Remodelling a minibinder against ribosomal protein bS6

The target was bS6, a protein of the small ribosomal subunit, from Verrucomicrobiota. Its site was a partly hydrophobic sheet face bordered by charged residues and an exposed strand edge.

Target sequence: MKRYEALFILEPPAKEDGLKETLDKISAEIASAGGKVETVQKMDKRNFSRVADRKHSSGQYVNIIFESQPAALEQLKHRFAMNPEVFRILFCKAAAPKPVAAA

Starting binder: GYVPYRVRFLDKDGKILFVADIEVPESELTVANILAAVLDALVAHGPKKVDTVRLEQDGDEVELVVYDSN

The two are predicted to dock like this:
């Protein structure tokens, strides 16, 4: 098991519940590949400031930290490529959290 | 202050497709913000198929796996 951090750009949801539904689906896909979602951090919606795709002038950024076998990443990449609500993904290995000094 | 990174965007064969310089504020130097800056650069360069991204800062190298949804 390795720890990964993935930044997703998702289609902005049309309804309030649409983002939660999309995130639940993504989390279920990670779990079905044998992974474990650690953190889902919803970031703000971001406008694409210099270059806009005619269909994509903005996107919802979400950061997900999860554990997975390295081999499962290829499966997940293919599954997310088939998901029309996922515009882009950037994966990296997540560093172990560093200790924070107590106040 | 800002932390500069040189970012190399590679195809699946390891060939450099393009290079970009990005900056991340020192006060918000998190992996999520670094990834966001890399993604902004990736979106700005259009539809090239990028497989891997490497960041360099003062000789330190970080390898990222990039996945394009199409």
């Amino acid at each position: 098991m390795k720890r990964y951090e993935a930044l997703f750009i998702l289609e902005p949801p049309a309804k309030e519940d649409g983002l939660k539904e999309t995130l639940d689906k993504i989390s279920a896909e990670i779990a079905s590949a044998g992974g474990k979602v650690e953190t889902v951090q919803k970031m703000d919606k971001r406008n694409f400031s210099r270059v806009a795709d005619r269909k994509h002038s903005s996107g919802q950024y979400v950061n997900i930290i999860f554990e997975s076998q390295p081999a499962a990443l290829e499966q997940l990449k293919h599954r997310f490529a088939m998901n029309p609500e996922v515009f882009r993904i950037l994966f990296c290995k997540a560093a172990a959290p560093k200790p924070v000094a107590a106040a | 202050g800002y932390v500069p990174y040189r970012v190399r965007f590679l195809d699946k064969d390891g060939k450099i497709l393009f290079v970009a310089d990005i900056e991340v504020p020192e006060s918000e130097l998190t992996v999520a913000n670094i990834l966001a800056a890399v993604l902004d650069a990736l979106v700005a360069h259009g539809p090239k198929k990028v497989d891997t991204v490497r960041l360099e800062q003062d000789g330190d190298e970080v390898e990222l796996v990039v996945y394009d949804s199409n």

The binder's first helix lay across target L7, I9, Y61 and L90, while its fourth strand paired with target I89 and F91. All structures and outcomes were computed by comparing modelled complexes, and none was measured. Each mutant was made from, and judged against, the best design so far, called the parent. Replacements always refer to the binder.

The first mutant combined L35->I with Y67->E. Helix residue L35 had touched target L7, L90 and C92, and strand residue Y67 target K77 and F91. Binding under this pair was predicted to be preserved, and the parent stayed. The binder shifted, I35 traded C92 for target P97, and E67 kept K77 but lost F91. New contacts with the target's tail may have offset the losses.

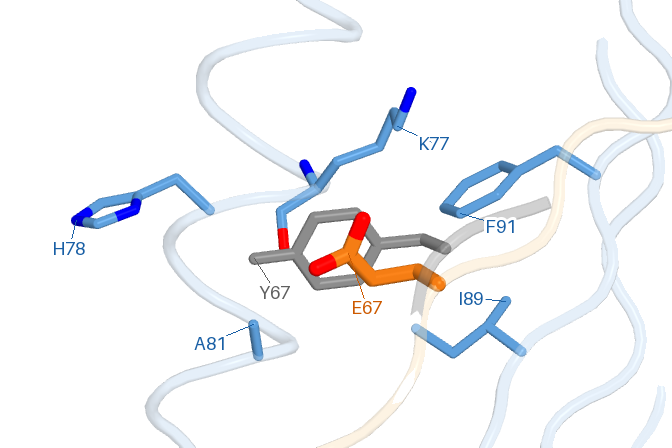
Y67->E near target K77, I89 and F91, with the old side chain gray, the new one orange and target residues blue. Throughout, dashed lines are the polar contacts of just the one model drawn; the description keeps to bonds found in a majority of the models.

Next came A36->P and S69->E. Helix residue A36 had rested on target Y61, and loop residue S69 had hydrogen-bonded to the backbone of target V86 and F87. Predicted binding dropped sharply, and the model could not place the binder reliably. Proline may have disrupted the helix, or glutamate may have suited those backbone groups poorly.

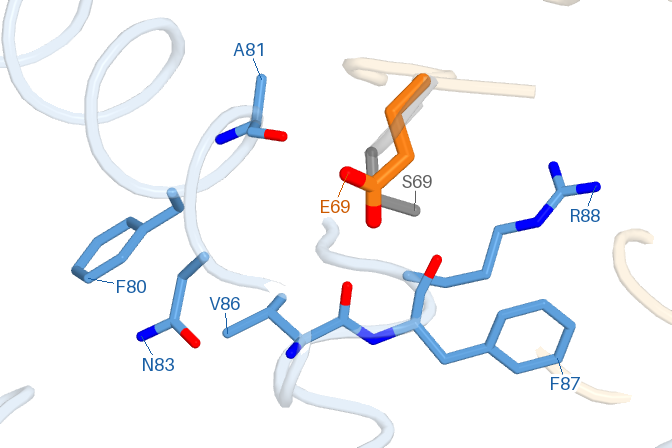
S69->E near target F80, V86 and F87.

V53->H altered a third-strand residue with no consistent target contact. The replacement was predicted to reduce affinity, and no reliable pose emerged. Contacts did not explain this, although a polar ring could have disturbed the binder's own packing.

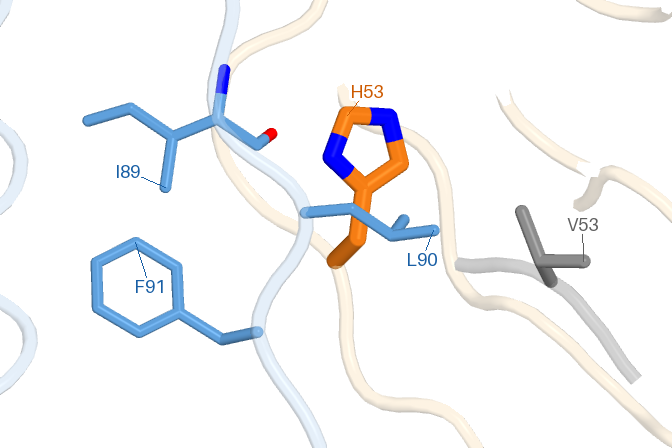
V53->H laid onto the parent's pose, near target I89, L90 and F91.

L35->M revisited the helix residue lying on target L7, L90 and C92. Modelled binding was preserved, so the parent was retained. Methionine kept those partners and also reached target E5 and F91, showing that extra contacts need not bring a predicted gain.

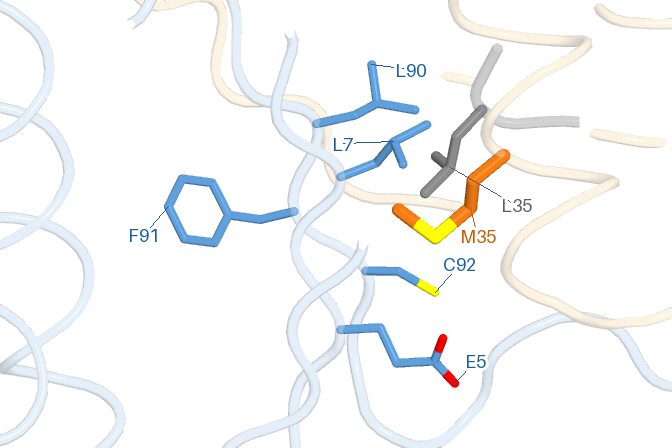
L35->M among target E5, L7, L90, F91 and C92.

L42->I and L64->A changed a helix residue against target R88 and a loop residue against target C92. Predicted binding stayed level, and neither was kept. I42 still met R88, while A64 only grazed C92, suggesting that close packing there was dispensable.

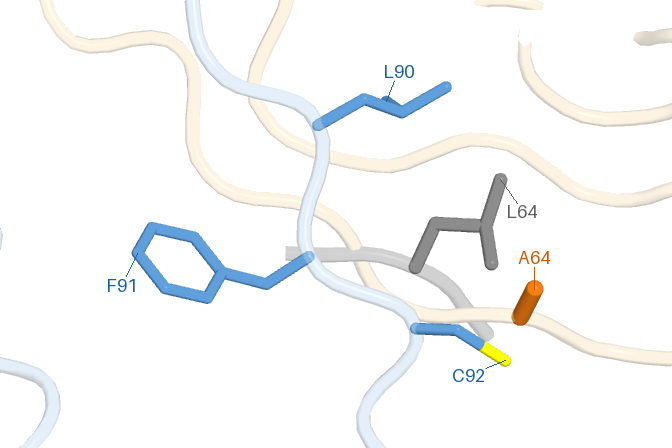
L64->A near target L90, F91 and C92.

V31->L enlarged a helix residue that touched target E5. It came out as affinity-neutral in the prediction and was set aside. L31 added target A96 and binder A32 gained a backbone hydrogen bond to E5, but binder L35 lost target C92, so the changes perhaps cancelled.

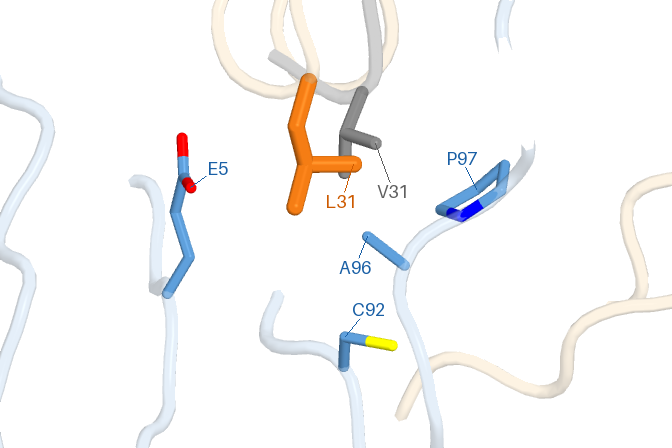
V31->L near target E5, C92 and A96.

S69->M replaced the loop serine bonded to the backbone of target V86 and F87. Predicted binding was greatly improved, and this mutant became the parent. M69 nestled against target K77, F80, I89 and F91 and paired its backbone with I89, while binder Y67 formed a backbone bond with F91. The flexible, nonpolar side chain probably filled a hydrophobic patch beyond serine's reach and helped anchor the strand pairing.

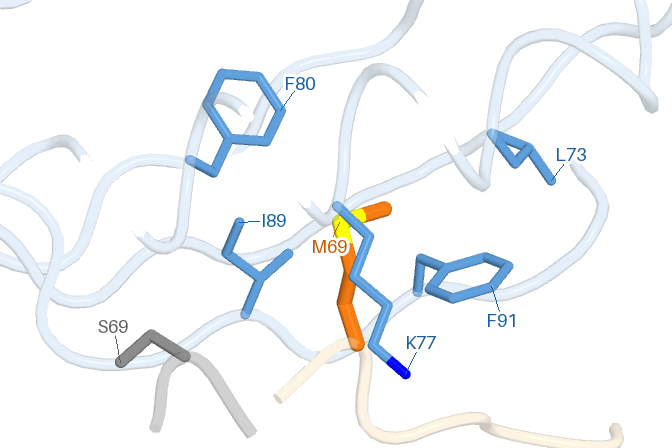
S69->M by target K77, F80, I89 and F91, with the old binder laid onto the new pose.

N33->Y came with K48->Y. Helix residue N33 had only brushed target M43, and loop residue K48 had made a backbone hydrogen bond with target R88. Given this pair, modelled binding fell steeply. Y33 settled on M43, but Y48 had no lasting contact and binder V43 lost target F48. Those losses may have outweighed the new packing, though neither tyrosine could be blamed alone.

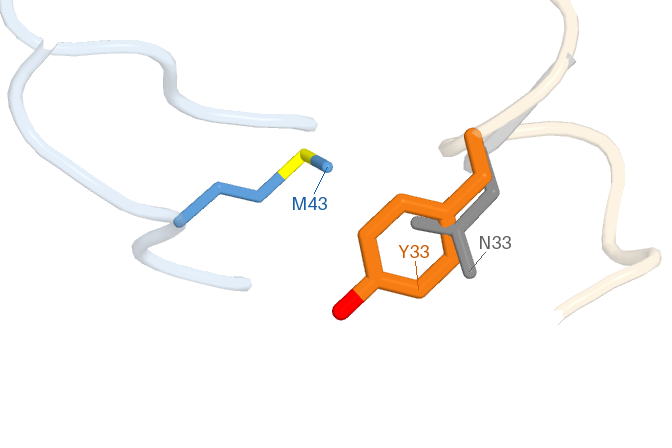
N33->Y beside target M43.

V3->I and D68->T changed a first-strand residue away from the target and a fourth-strand residue that touched target L90 and formed a salt bridge with target R88. The pair was predicted to be affinity-neutral and was not kept. I3 made no steady contact, and T68 kept L90 without the bridge. Binder N70 now engaged R88, possibly compensating.

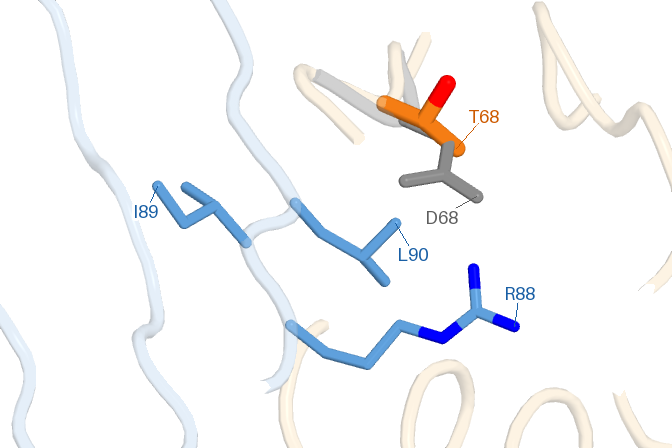
D68->T near target R88, I89 and L90.

Y67->V shortened the strand residue that lay on target F91 and bonded to its backbone. Binding under this replacement was predicted to be impaired. V67 touched target K77, A81, I89 and F91, but its backbone bond moved to I89 as the binder shifted, and binder V66 lost target L90. Since glutamate had been tolerated in an earlier setting, the likely cost was disturbing the arrangement established with M69, rather than losing the ring as such.

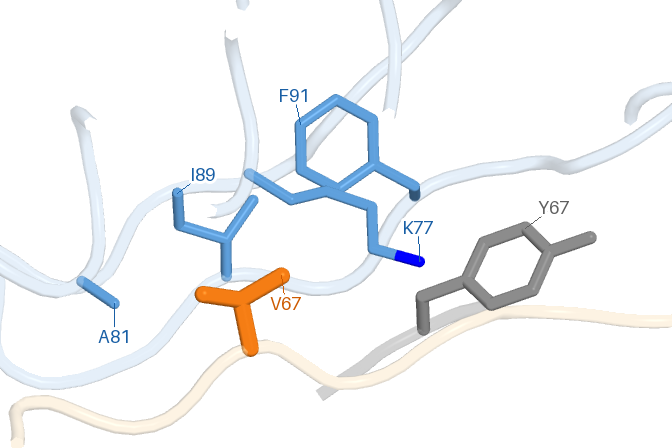
Y67->V near target K77, A81, I89 and F91, with the old binder laid onto the new pose.

V65->M lengthened a residue just before the fourth strand that lightly touched target F91 and C92. Predicted binding dropped markedly. M65 met target K93 and the binder shifted, suggesting that the longer side chain fitted poorly beside the paired strands.

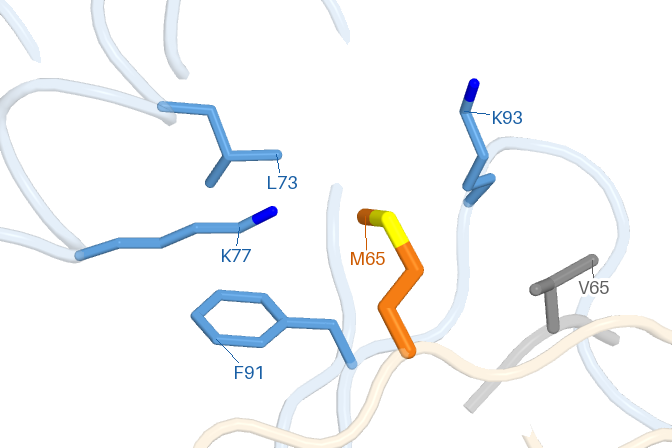
V65->M near target F91 and K93, with the old binder laid onto the new pose.

V7->A and V38->M changed a first-strand residue with no steady target contact and a helix residue resting on target L90. The pair was predicted to enhance affinity and was carried forward. A7 stayed off the interface and M38 scarcely reached L90, but binder D40 gained packing with target R46, and binder N70 with target R88. Repacking within the binder may have adjusted its fit, though the two effects could not be separated.

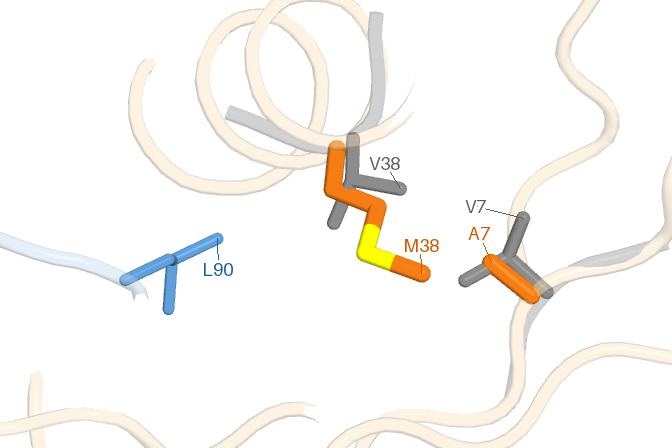
V38->M and V7->A, with target L90.

V19->T altered a second-strand residue outside the interface. Modelled binding was preserved, and the parent stood. T19 also stayed clear of the target, and its similar branched shape probably suited the strand.

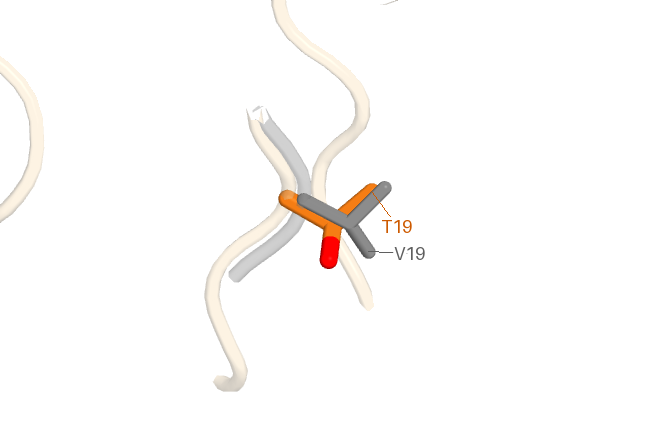
V19->T, with no target residue close enough to be drawn.

D40->E was paired with N70->E. Helix residue D40 had packed and formed a salt bridge with target R46 and hydrogen-bonded to target Y61, while terminal N70 had leaned on target R88. Predicted binding declined. Both glutamates made salt bridges, to R46 and R88 respectively, but E40 lost the packing and the Y61 bond. Aspartate's shorter reach may have served both partners better.

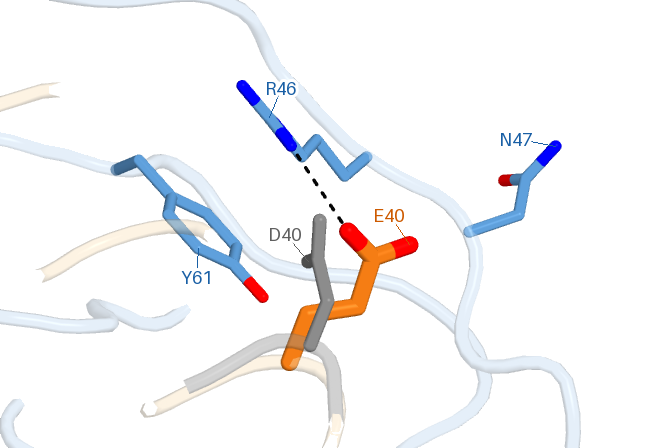
D40->E near target R46, N47 and Y61.

L64->M and Y67->V changed the loop residue on target C92 and the strand residue paired with target F91. The prediction marked them as strongly affinity-reducing. Both new residues made only glancing contact, the backbone bond from position 67 to F91 disappeared, and binder M69 lost target F80. Valine had already fared worse alone and plausibly unsettled the strand again, while methionine's share was unclear.

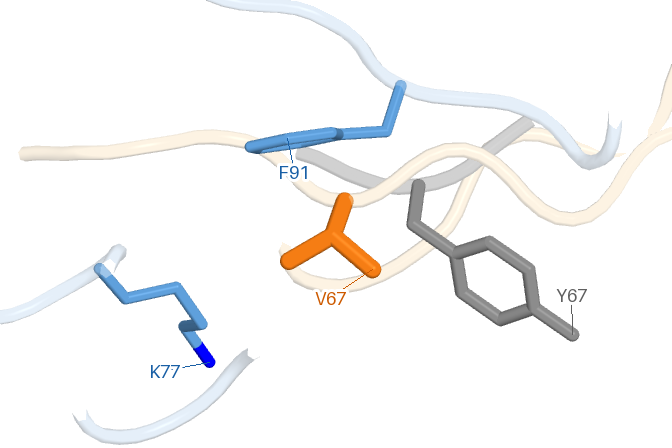
Y67->V near target K77 and F91.

A32->I and A36->L enlarged two helix alanines. A32 had touched target M43 and N63 and made a backbone hydrogen bond to target E5, while A36 sat on target Y61. Predicted binding was severely impaired. L36 reached target L7, M43, R46 and Y61, but I32 lost the E5 bond and binder D40 no longer packed against R46. The added bulk probably kept the helix from seating closely.

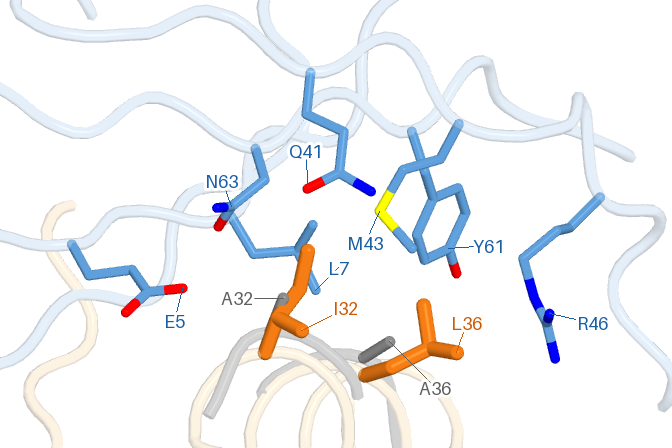
A32->I and A36->L among target E5, L7, M43, R46, Y61 and N63.

L39->M came with Q57->K. Helix residue L39 had touched target L7, I9, Y61, R88 and L90, whereas loop residue Q57 had no steady partner. Given this pair, predicted binding rose, and both were kept. M39 held the same contacts and added target I89, while K57 stayed off the interface. Methionine's flexibility may have improved the fit, but an indirect effect of lysine could not be excluded.

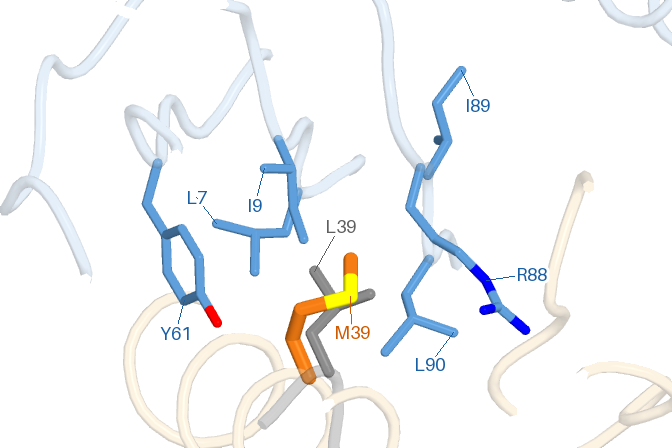
L39->M among target L7, I9, Y61, R88, I89 and L90.

That mutant was the best overall, carrying V7->A, V38->M, L39->M, Q57->K and S69->M. Its interface was modelled with confidence, and its predicted binding far exceeded that of the starting design.

Final binder: GYVPYRARFLDKDGKILFVADIEVPESELTVANILAAMMDALVAHGPKKVDTVRLEKDGDEVELVVYDMN

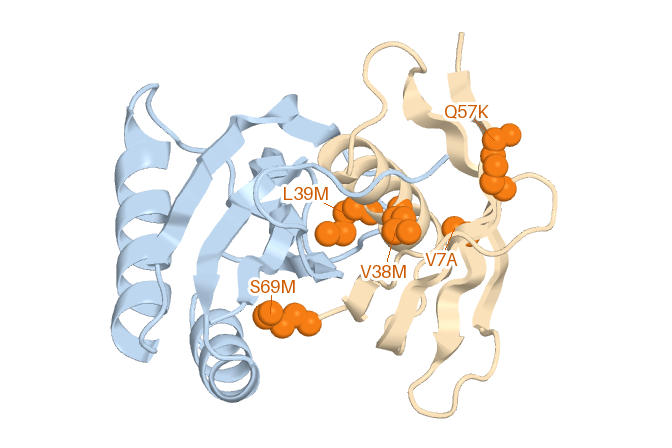
The final complex, with the target pale blue, the binder pale orange and side chains that differ from the start as orange spheres.

For this target, the predictions favored a helix seated closely on the sheet and a strand paired along its edge. The clearest gain came from methionine at binder position 69, against target K77, F80, I89 and F91. In the helix, they favored nonpolar side chains at 35 and 39 over target L7 and its neighbors, alanines at 32 and 36, and aspartate at 40 to meet target R46 and Y61. Along the edge, they favored keeping binder V65 and Y67, while positions 64 and 68 appeared more forgiving.

The predictions argued against methionine at 65, valine at 67 and histidine at 53 and, on the less direct evidence of paired replacements, against bulk or proline at the helix alanines and tyrosines at 33 and 48. Added contacts or salt bridges were not enough, and the favored designs kept both the helix and the paired strand closely in place.